Side-chain swaps in a nanobody against Streptococcus ferrochelatase

Target, Streptococcus ferrochelatase: MKKAILMMTFGSPEEISFEGVAEFFTNIRRGVRPQDHEIQTLYDNYIRIGGTPLQRITREEVNLVKERVGEEYGIYFANKFSRPFIPDVIKQMETDGVEECICLILEPHYS

Starting nanobody, numbered sequentially along its chain: QVQLQESGGGLVQPGGSLRLSCAASGTGSNIILMGWYRQAPGKERELVASIYRDIYTDYAESVEGRFTISRDNVKNTLYLQMNSLKPEDTAMYYCRDEMTESWGQGTQVTVSS

Predicted complex (target, then binder):
């Protein structure tokens, strides 16, 4: 019997670029792309704050979970609004033969 | 789980103003994307306004220019300032945490002469 932990976050732009920000906020808006001036403002904000540390923080948290539970659980990671998307990761878990899953929501703190 | 509690609804005349509040609490209450929804009798619940962190807001066309969504991260509270209220704004108003898909219990807004 294969067990897994699925760790989930809100997500972030996959890259800090005009189109990366556009794609992320289109996902947040359920498929409705923001106006170009809104995308530019959001992009400028990401540049001003030095990008987003979400991927690094998430990787650190995944590693800490692996240390706590050992190698007995498969660890999976997914995002609600950016790749890898939760439904896609669930399909991969099914293909991998996962039969039981513990789901955790990660909410990293940063301003 | 995130717990949401709306307040600030009431009865108001057309052209009046109200400010709704939504207090968020509980584990995972680091709110990232929040929305205000409303549901009039016999209608489906509809998105009124949403806010991502403190940098992006979006509004339904029917309320743009009249309603303002905001939040206070220290109090972990979401607000909806409603100005120039019209009878068609009469509805139960709900806040929602879009990550967890948690709903508040709602607060009634009634606009009547």
């Amino acid at each position: 019997m294969k067990k897994a932990i699925l760790m989930m976050t809100f997500g972030s732009p996959e890259e800090i670029s005009f189109e990366g920000v556009a794609e992320f906020f289109t996902n947040i808006r359920r498929g409705v792309r923001p106006q170009d001036h809104e995308i530019q403002t959001l992009y400028d904000n990401y540049i001003r704050i030095g990008g987003t540390p979400l991927q690094r923080i998430t990787r650190e948290e995944v590693n800490l979970v692996k240390e706590r539970v050992g190698e007995e659980y498969g660890i999976y990671f997914a995002n609600k609004f950016s790749r890898p998307f939760i439904p896609d990761v669930i399909k991969q878990m099914e293909t991998d033969g996962v039969e039981e899953c513990i789901c955790l929501i990660l909410e990293p703190h940063y301003s | 789980q995130v717990q949401l509690q709306e307040s600030g609804g009431g009865l108001v005349q057309p052209g009046g103003s109200l400010r709704l509040s939504c207090a968020a609490s509980g584990t995972g209450s680091n709110i990232i994307l929040m929305g205000w929804y409303r549901q009039a009798p016999g209608k489906e619940r509809e998105l009124v306004a949403s806010i991502y962190r403190d940098i992006y807001t979006d509004y339904a066309e029917s309320v743009e220019g009249r309603f303002t969504i905001s939040r206070d991260n220290v109090k972990n509270t979401l607000y909806l300032q409603m100005n120039s209220l019209k009878p068609e704004d009469t509805a139960m108003y709900y806040c929602r945490d879009e990550m967890t898909e948690s709903w508040g219990q709602g607060t009634q807004v009634t606009v009547s002469s």

All structures and binding changes here come from a computational model, and none is measured.

1. How does the swap M99F, in CDR3, affect the thermodynamic favourability of binding? It is predicted to go up relative to the starting design. M99 lies against target T9, F10 and K80, with a backbone hydrogen bond to K80. Phenylalanine keeps all of this and also reaches target I105, so its broad ring probably covers this largely nonpolar patch more fully. The variant becomes the reference, the best design so far, on which further swaps are made.

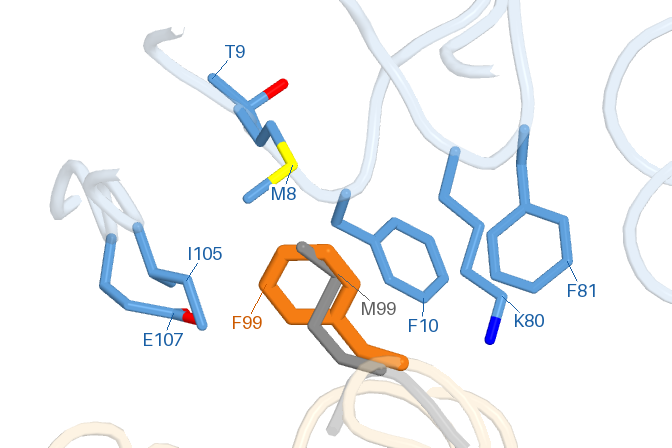
M99F beside target T9, F10, K80 and I105, with the old side chain gray, the new one orange and target residues blue. Here and below, any dashes link polar atoms that lie close in one sampled model; the description keeps to bonds found in a majority of the models.

2. True or false: the Y56F variant binds less tightly than the reference does? True, it is predicted to bind less tightly. In CDR2, Y56 rests against target F25, R29, E38 and L42 and hydrogen-bonds to R29. Phenylalanine retains only the L42 contact, which suggests that in this setting the hydroxyl helps hold the ring in place. The reference keeps Y56.

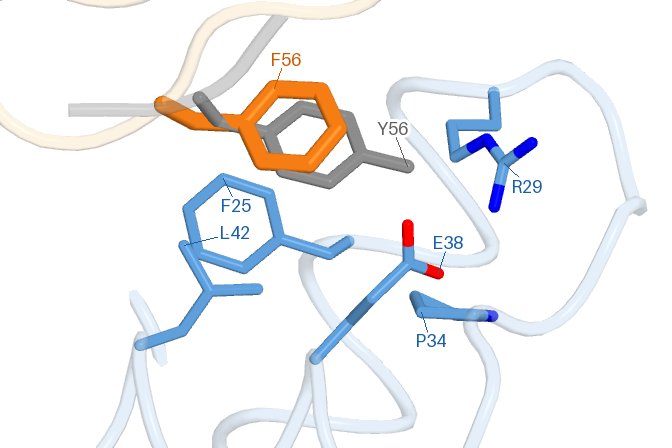
Y56F with target F25, R29, P34, E38 and L42.

3. What is the expected effect of Y52F, also in CDR2? It is expected to diminish binding. The ring still meets target F10, F25 and I28, but loses its contact with F24 and its hydrogen bond to Y46. Binder Y56 also parts from target E38. Removing a hydroxyl that has a partner, with nothing gained in return, is the likely cost. The reference stands.

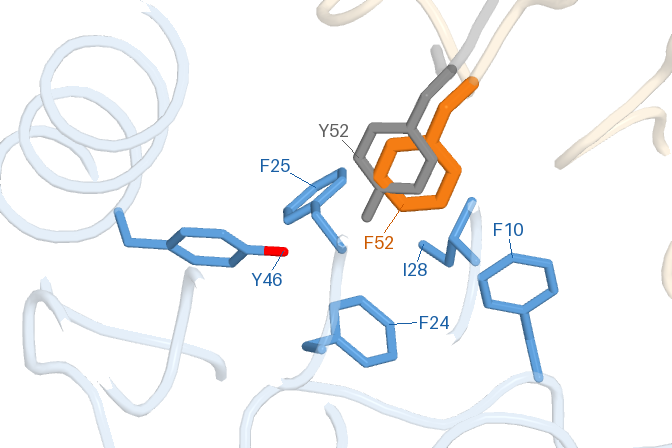
Y52F among target F10, F24, F25, I28 and Y46.

4. What happens to the favourability of binding with L33F, in CDR1? It drops sharply in the prediction. Leucine and phenylalanine both sit against target F10, I28 and F81, but contacts elsewhere rearrange. Binder Y37 loses its hydrogen bond to target R30, and binder I55 and Y56 leave target L42 and E38, respectively. New contacts with target N45, Y46 and P108 do not compensate. The larger ring may disturb an already close fit, and L33 stays.

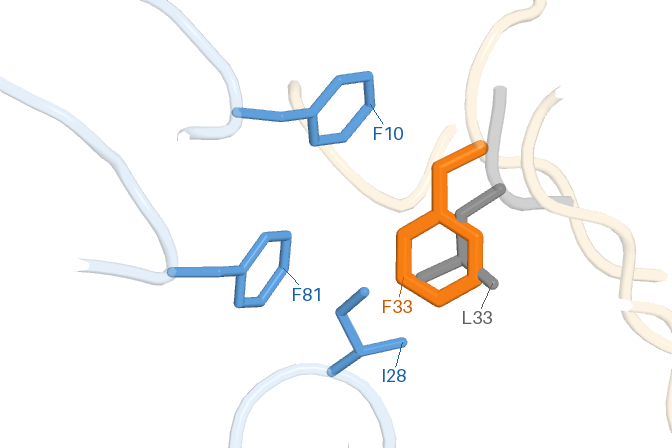
L33F against target F10, I28 and F81.

5. True or false: I32R+I55T+Y56F binds less tightly than the reference? False; it is predicted to bind more tightly and becomes the reference. In CDR1, R32 touches target F10 as isoleucine does, while the smaller T55 in CDR2 gives up target L42 and finds no lasting partner. F56 cannot hydrogen-bond to target R29, yet here it lies against F25, R29, P34, E38 and L42, a much fuller fit than in trial 2. Binder L47 gains target R30 and binder T100 gains target I105, though binder F99 loses its backbone hydrogen bond. This trial cannot assign the gain to any single swap.

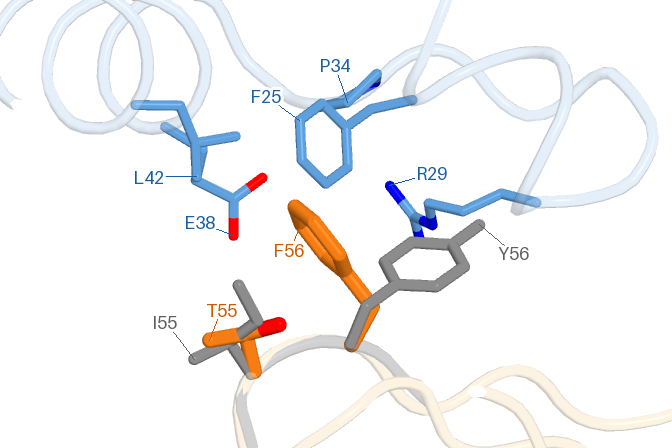
Y56F and I55T near target F25, R29, P34, E38 and L42, with the old binder laid onto the new pose.

6. What effect is expected from F99M, which restores the original residue? Essentially none is expected. Methionine keeps the ring's contacts with target T9, F10, K80 and I105 and adds M8. Because it now reaches I105, which it misses in the starting design, either large hydrophobic side chain seems able to cover the patch. The reference retains F99.

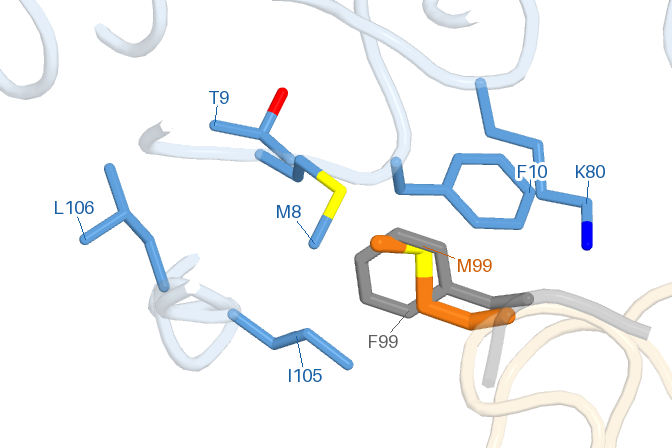
F99M with target M8, T9, F10, K80 and I105.

7. How is the favourability of binding affected by L33M? It is computed to go down. Methionine meets the same target F10, I28 and F81. Target R30 trades a hydrogen bond with binder Y37 for one with binder S50 and is no longer near the like-charged binder R96. Binder F99 gains target M8, while binder T100 loses target I105. These mixed changes give no clear cause, though branched leucine may fit better than a flexible chain. The swap is dropped.

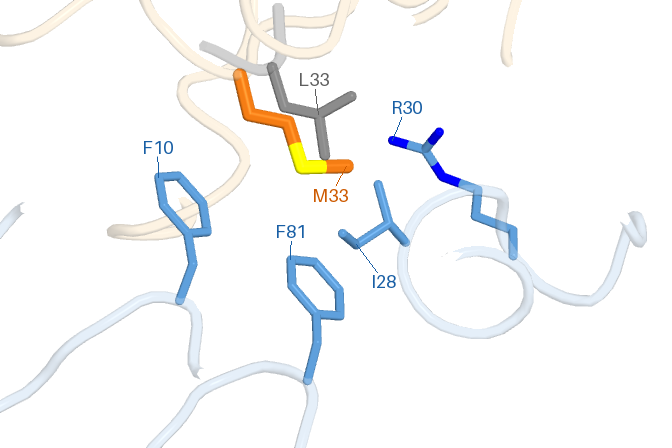
L33M beside target F10, I28, R30 and F81.

8. True or false: R32I+L33F+F99R binds less tightly than the reference? True, and by a wide predicted margin. The pose shifts, and I32 leaves target F10 and only grazes S111. F33 keeps leucine's partners, but R99 holds only target F10, losing T9, K80 and I105, and binder T100 also loses I105. A positive charge plausibly suits neither the nonpolar patch nor target K80, although the swaps cannot be separated and L33F is costly alone in trial 4. None is kept.

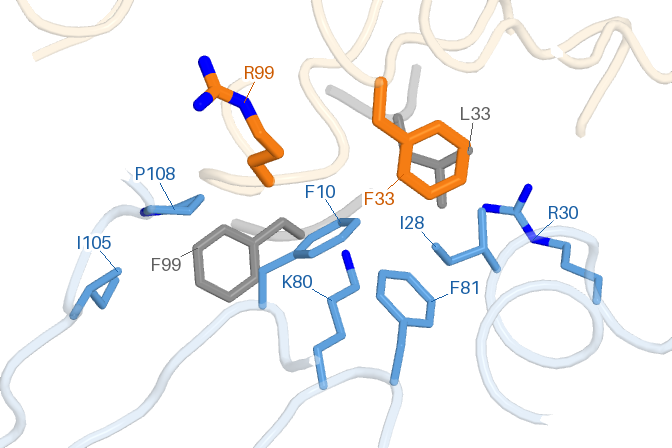
F99R and L33F with target F10, I28, K80, F81 and I105.

9. What is the expected effect of Y52F on the present reference? It is expected to enhance binding. Unlike in trial 3, Y52 here has no hydrogen bond to target Y46 to lose. Phenylalanine keeps target F10, F25 and I28 and adds L42, which binder R53 now touches too. Binder F56 exchanges target R29 and P34 for T41, and binder L47 leaves target R30. A hydroxyl without a partner is probably a burden among such nonpolar neighbours. This variant becomes the reference.

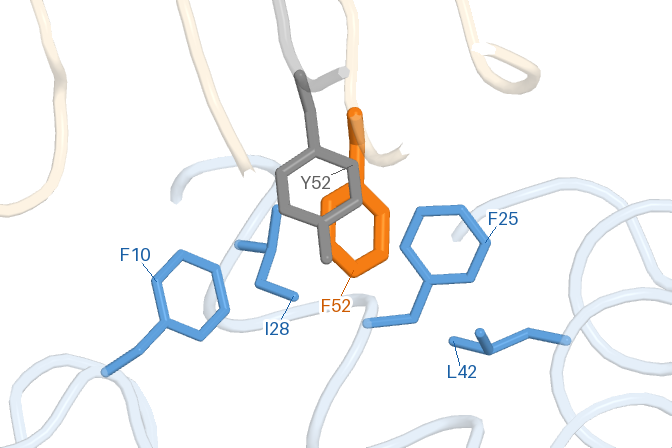
Y52F among target F10, F25, I28 and L42.

10. How does R32H+F52L+F56I change the favourability of binding? The model has it falling steeply. R32 lies against target F10 and P108, whereas histidine only brushes F10. L52 keeps the ring's partners, and I56 keeps target F25, T41 and L42 but loses E38. Binder R53 leaves target L42, while binder D58 gains a salt bridge to target R29. The smaller side chains probably cover the surface less well, though their separate shares are unknown. The reference is unchanged.

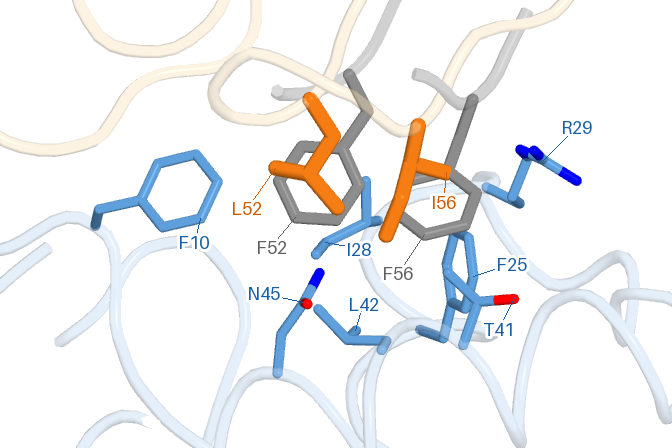
F56I and F52L with target F10, F25, I28, T41 and L42.

11. True or false: L33F, made on the present reference, loosens binding? True; predicted binding is much weaker. Position 33 again keeps target F10, I28 and F81, and the differences appear in CDR2. Binder F52 and R53 lose target L42, binder F56 moves from target T41 to R29 and P34, and binder D58 pairs with target R29. Together with trial 4, this suggests that a ring is too bulky here, so leucine remains.

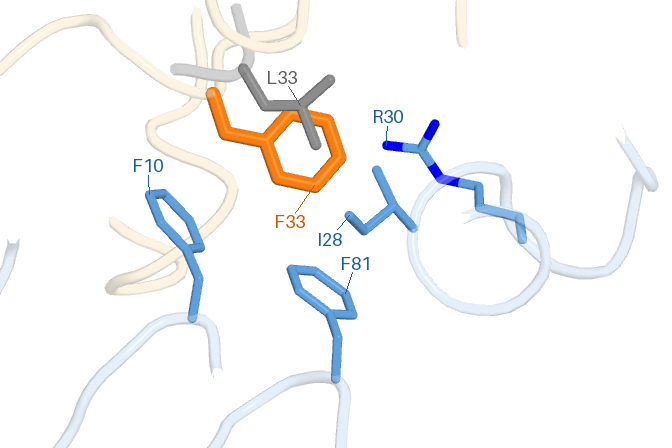
L33F beside target F10, I28, R30 and F81.

12. What should be expected of R32I by itself? It is expected to diminish binding greatly. Isoleucine still touches target F10 and P108, so the local contacts do not explain the loss. Further away, binder F52 and R53 lose target L42, binder F56 trades target T41 for P34, and binder D58 forms a salt bridge with target R29. Arginine's long side chain may support a pose that seats CDR2 well. R32 stays.

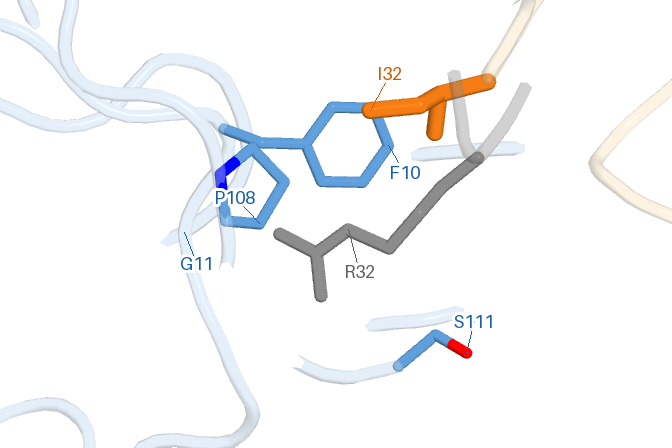
R32I with target F10, G11, P108 and S111.

13. How does the favourability of binding respond to F56T? It is predicted to go down a long way. The ring spans target F25, E38, T41 and L42, whereas threonine reaches only F25, and binder R53 loses target L42 as well. A short polar side chain apparently cannot cover this helical surface. As in trials 10 to 12, a salt bridge from binder D58 to target R29 appears without making up the loss. F56 is retained.

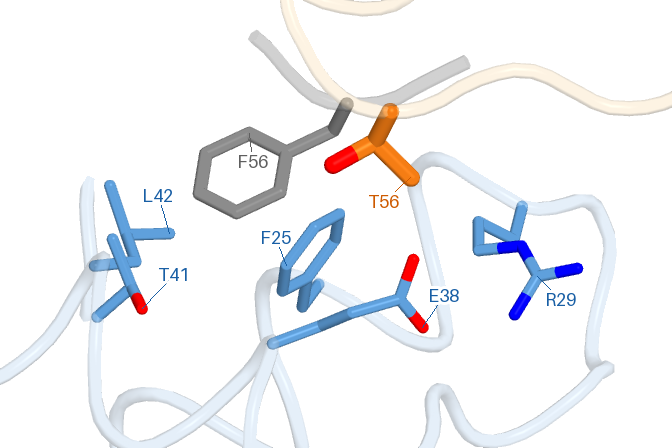
F56T near target F25, R29, E38, T41 and L42.

14. True or false: L33A+T100P+E101A binds less tightly than the reference? True, far less tightly by prediction, although the model cannot place the variant reliably. In the reference, L33 sits against target F10, I28 and F81, T100 skims target I105, and E101 forms a salt bridge with target K80. The alanines would remove nonpolar bulk and a charge, and proline could reshape CDR3, but there are no dependable new contacts to test these ideas. All three swaps are discarded.

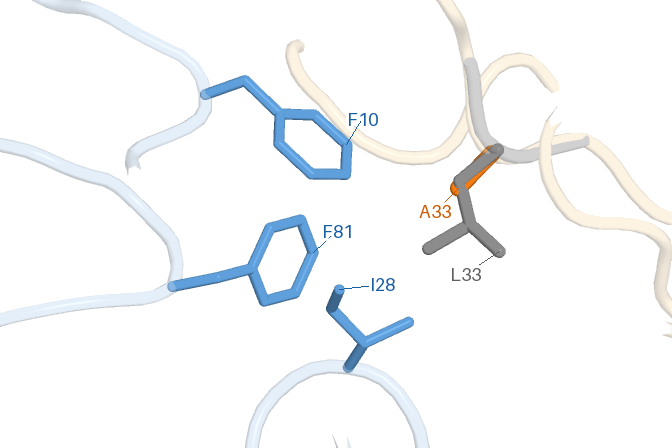
L33A with target F10, I28 and F81, the variant laid onto the earlier design's pose.

15. What is the expected effect of G28A, in CDR1? It is expected to leave binding about the same. G28 only just meets target E107, and alanine makes no consistent target contact. Binder E98 loses its backbone hydrogen bond to target K80 at no evident cost. This edge of the interface seems to tolerate a methyl group, and the reference keeps glycine.

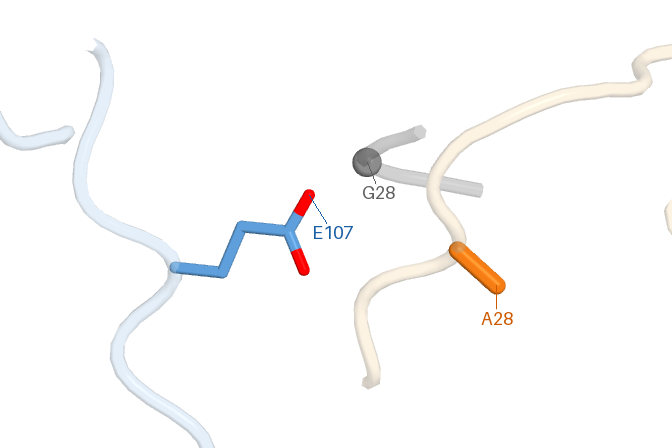
G28A near target E107.

16. How is the favourability of binding affected by T100G, in CDR3? It is predicted to fall greatly, though the variant's pose is uncertain. T100 makes only glancing contact with target I105, too little to explain the result. Glycine allows much more backbone freedom than branched threonine, so it may loosen the loop that presents binder E98, F99 and E101. The reference stands.

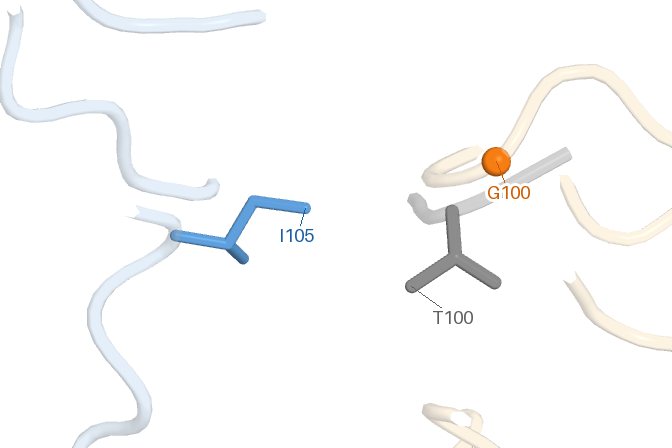
T100G beside target I105.

The best design is the reference from trial 9, which carries I32R+Y52F+I55T+Y56F+M99F. It is predicted to bind far better than the starting nanobody, with moderate confidence in the modelled interface.

Final sequence: QVQLQESGGGLVQPGGSLRLSCAASGTGSNIRLMGWYRQAPGKERELVASIFRDTFTDYAESVEGRFTISRDNVKNTLYLQMNSLKPEDTAMYYCRDEFTESWGQGTQVTVSS

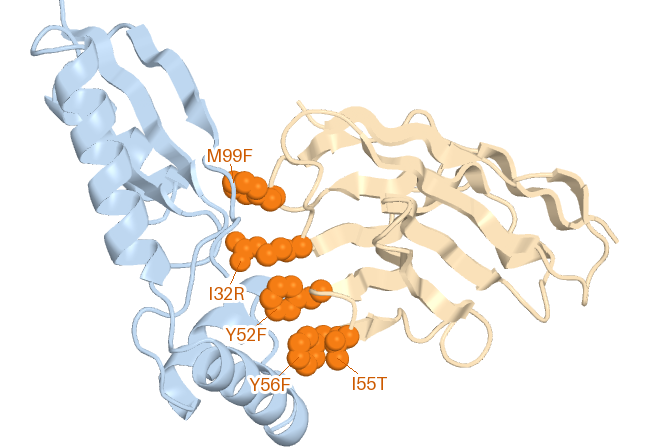
The whole final complex, with the target pale blue, the binder pale orange and the side chains that differ from the start as orange spheres.

The predictions favour a binder that covers the nonpolar surface around target F10, F25, I28, L42 and F81 with closely fitting side chains. Binder position 33 does best with leucine, and position 32 with arginine. Positions 52 and 56 suit aromatic rings: tyrosine does better in the early design, where its hydroxyl has a partner, while phenylalanine serves in the later one. Position 99 suits a large hydrophobic residue that reaches target I105.

Around this core, the favoured design keeps polar links from binder Y37 and E98 to target R30 and from binder E101 to target K80, though no trial isolates them. It also keeps T100, possibly for loop shape. The predictions argue against phenylalanine or methionine at binder position 33, isoleucine at 32, threonine at 56 and glycine at 100, and less certainly against arginine at 99. They also favour retesting a swap once its neighbours change, since the same side chain can fare differently in a new setting.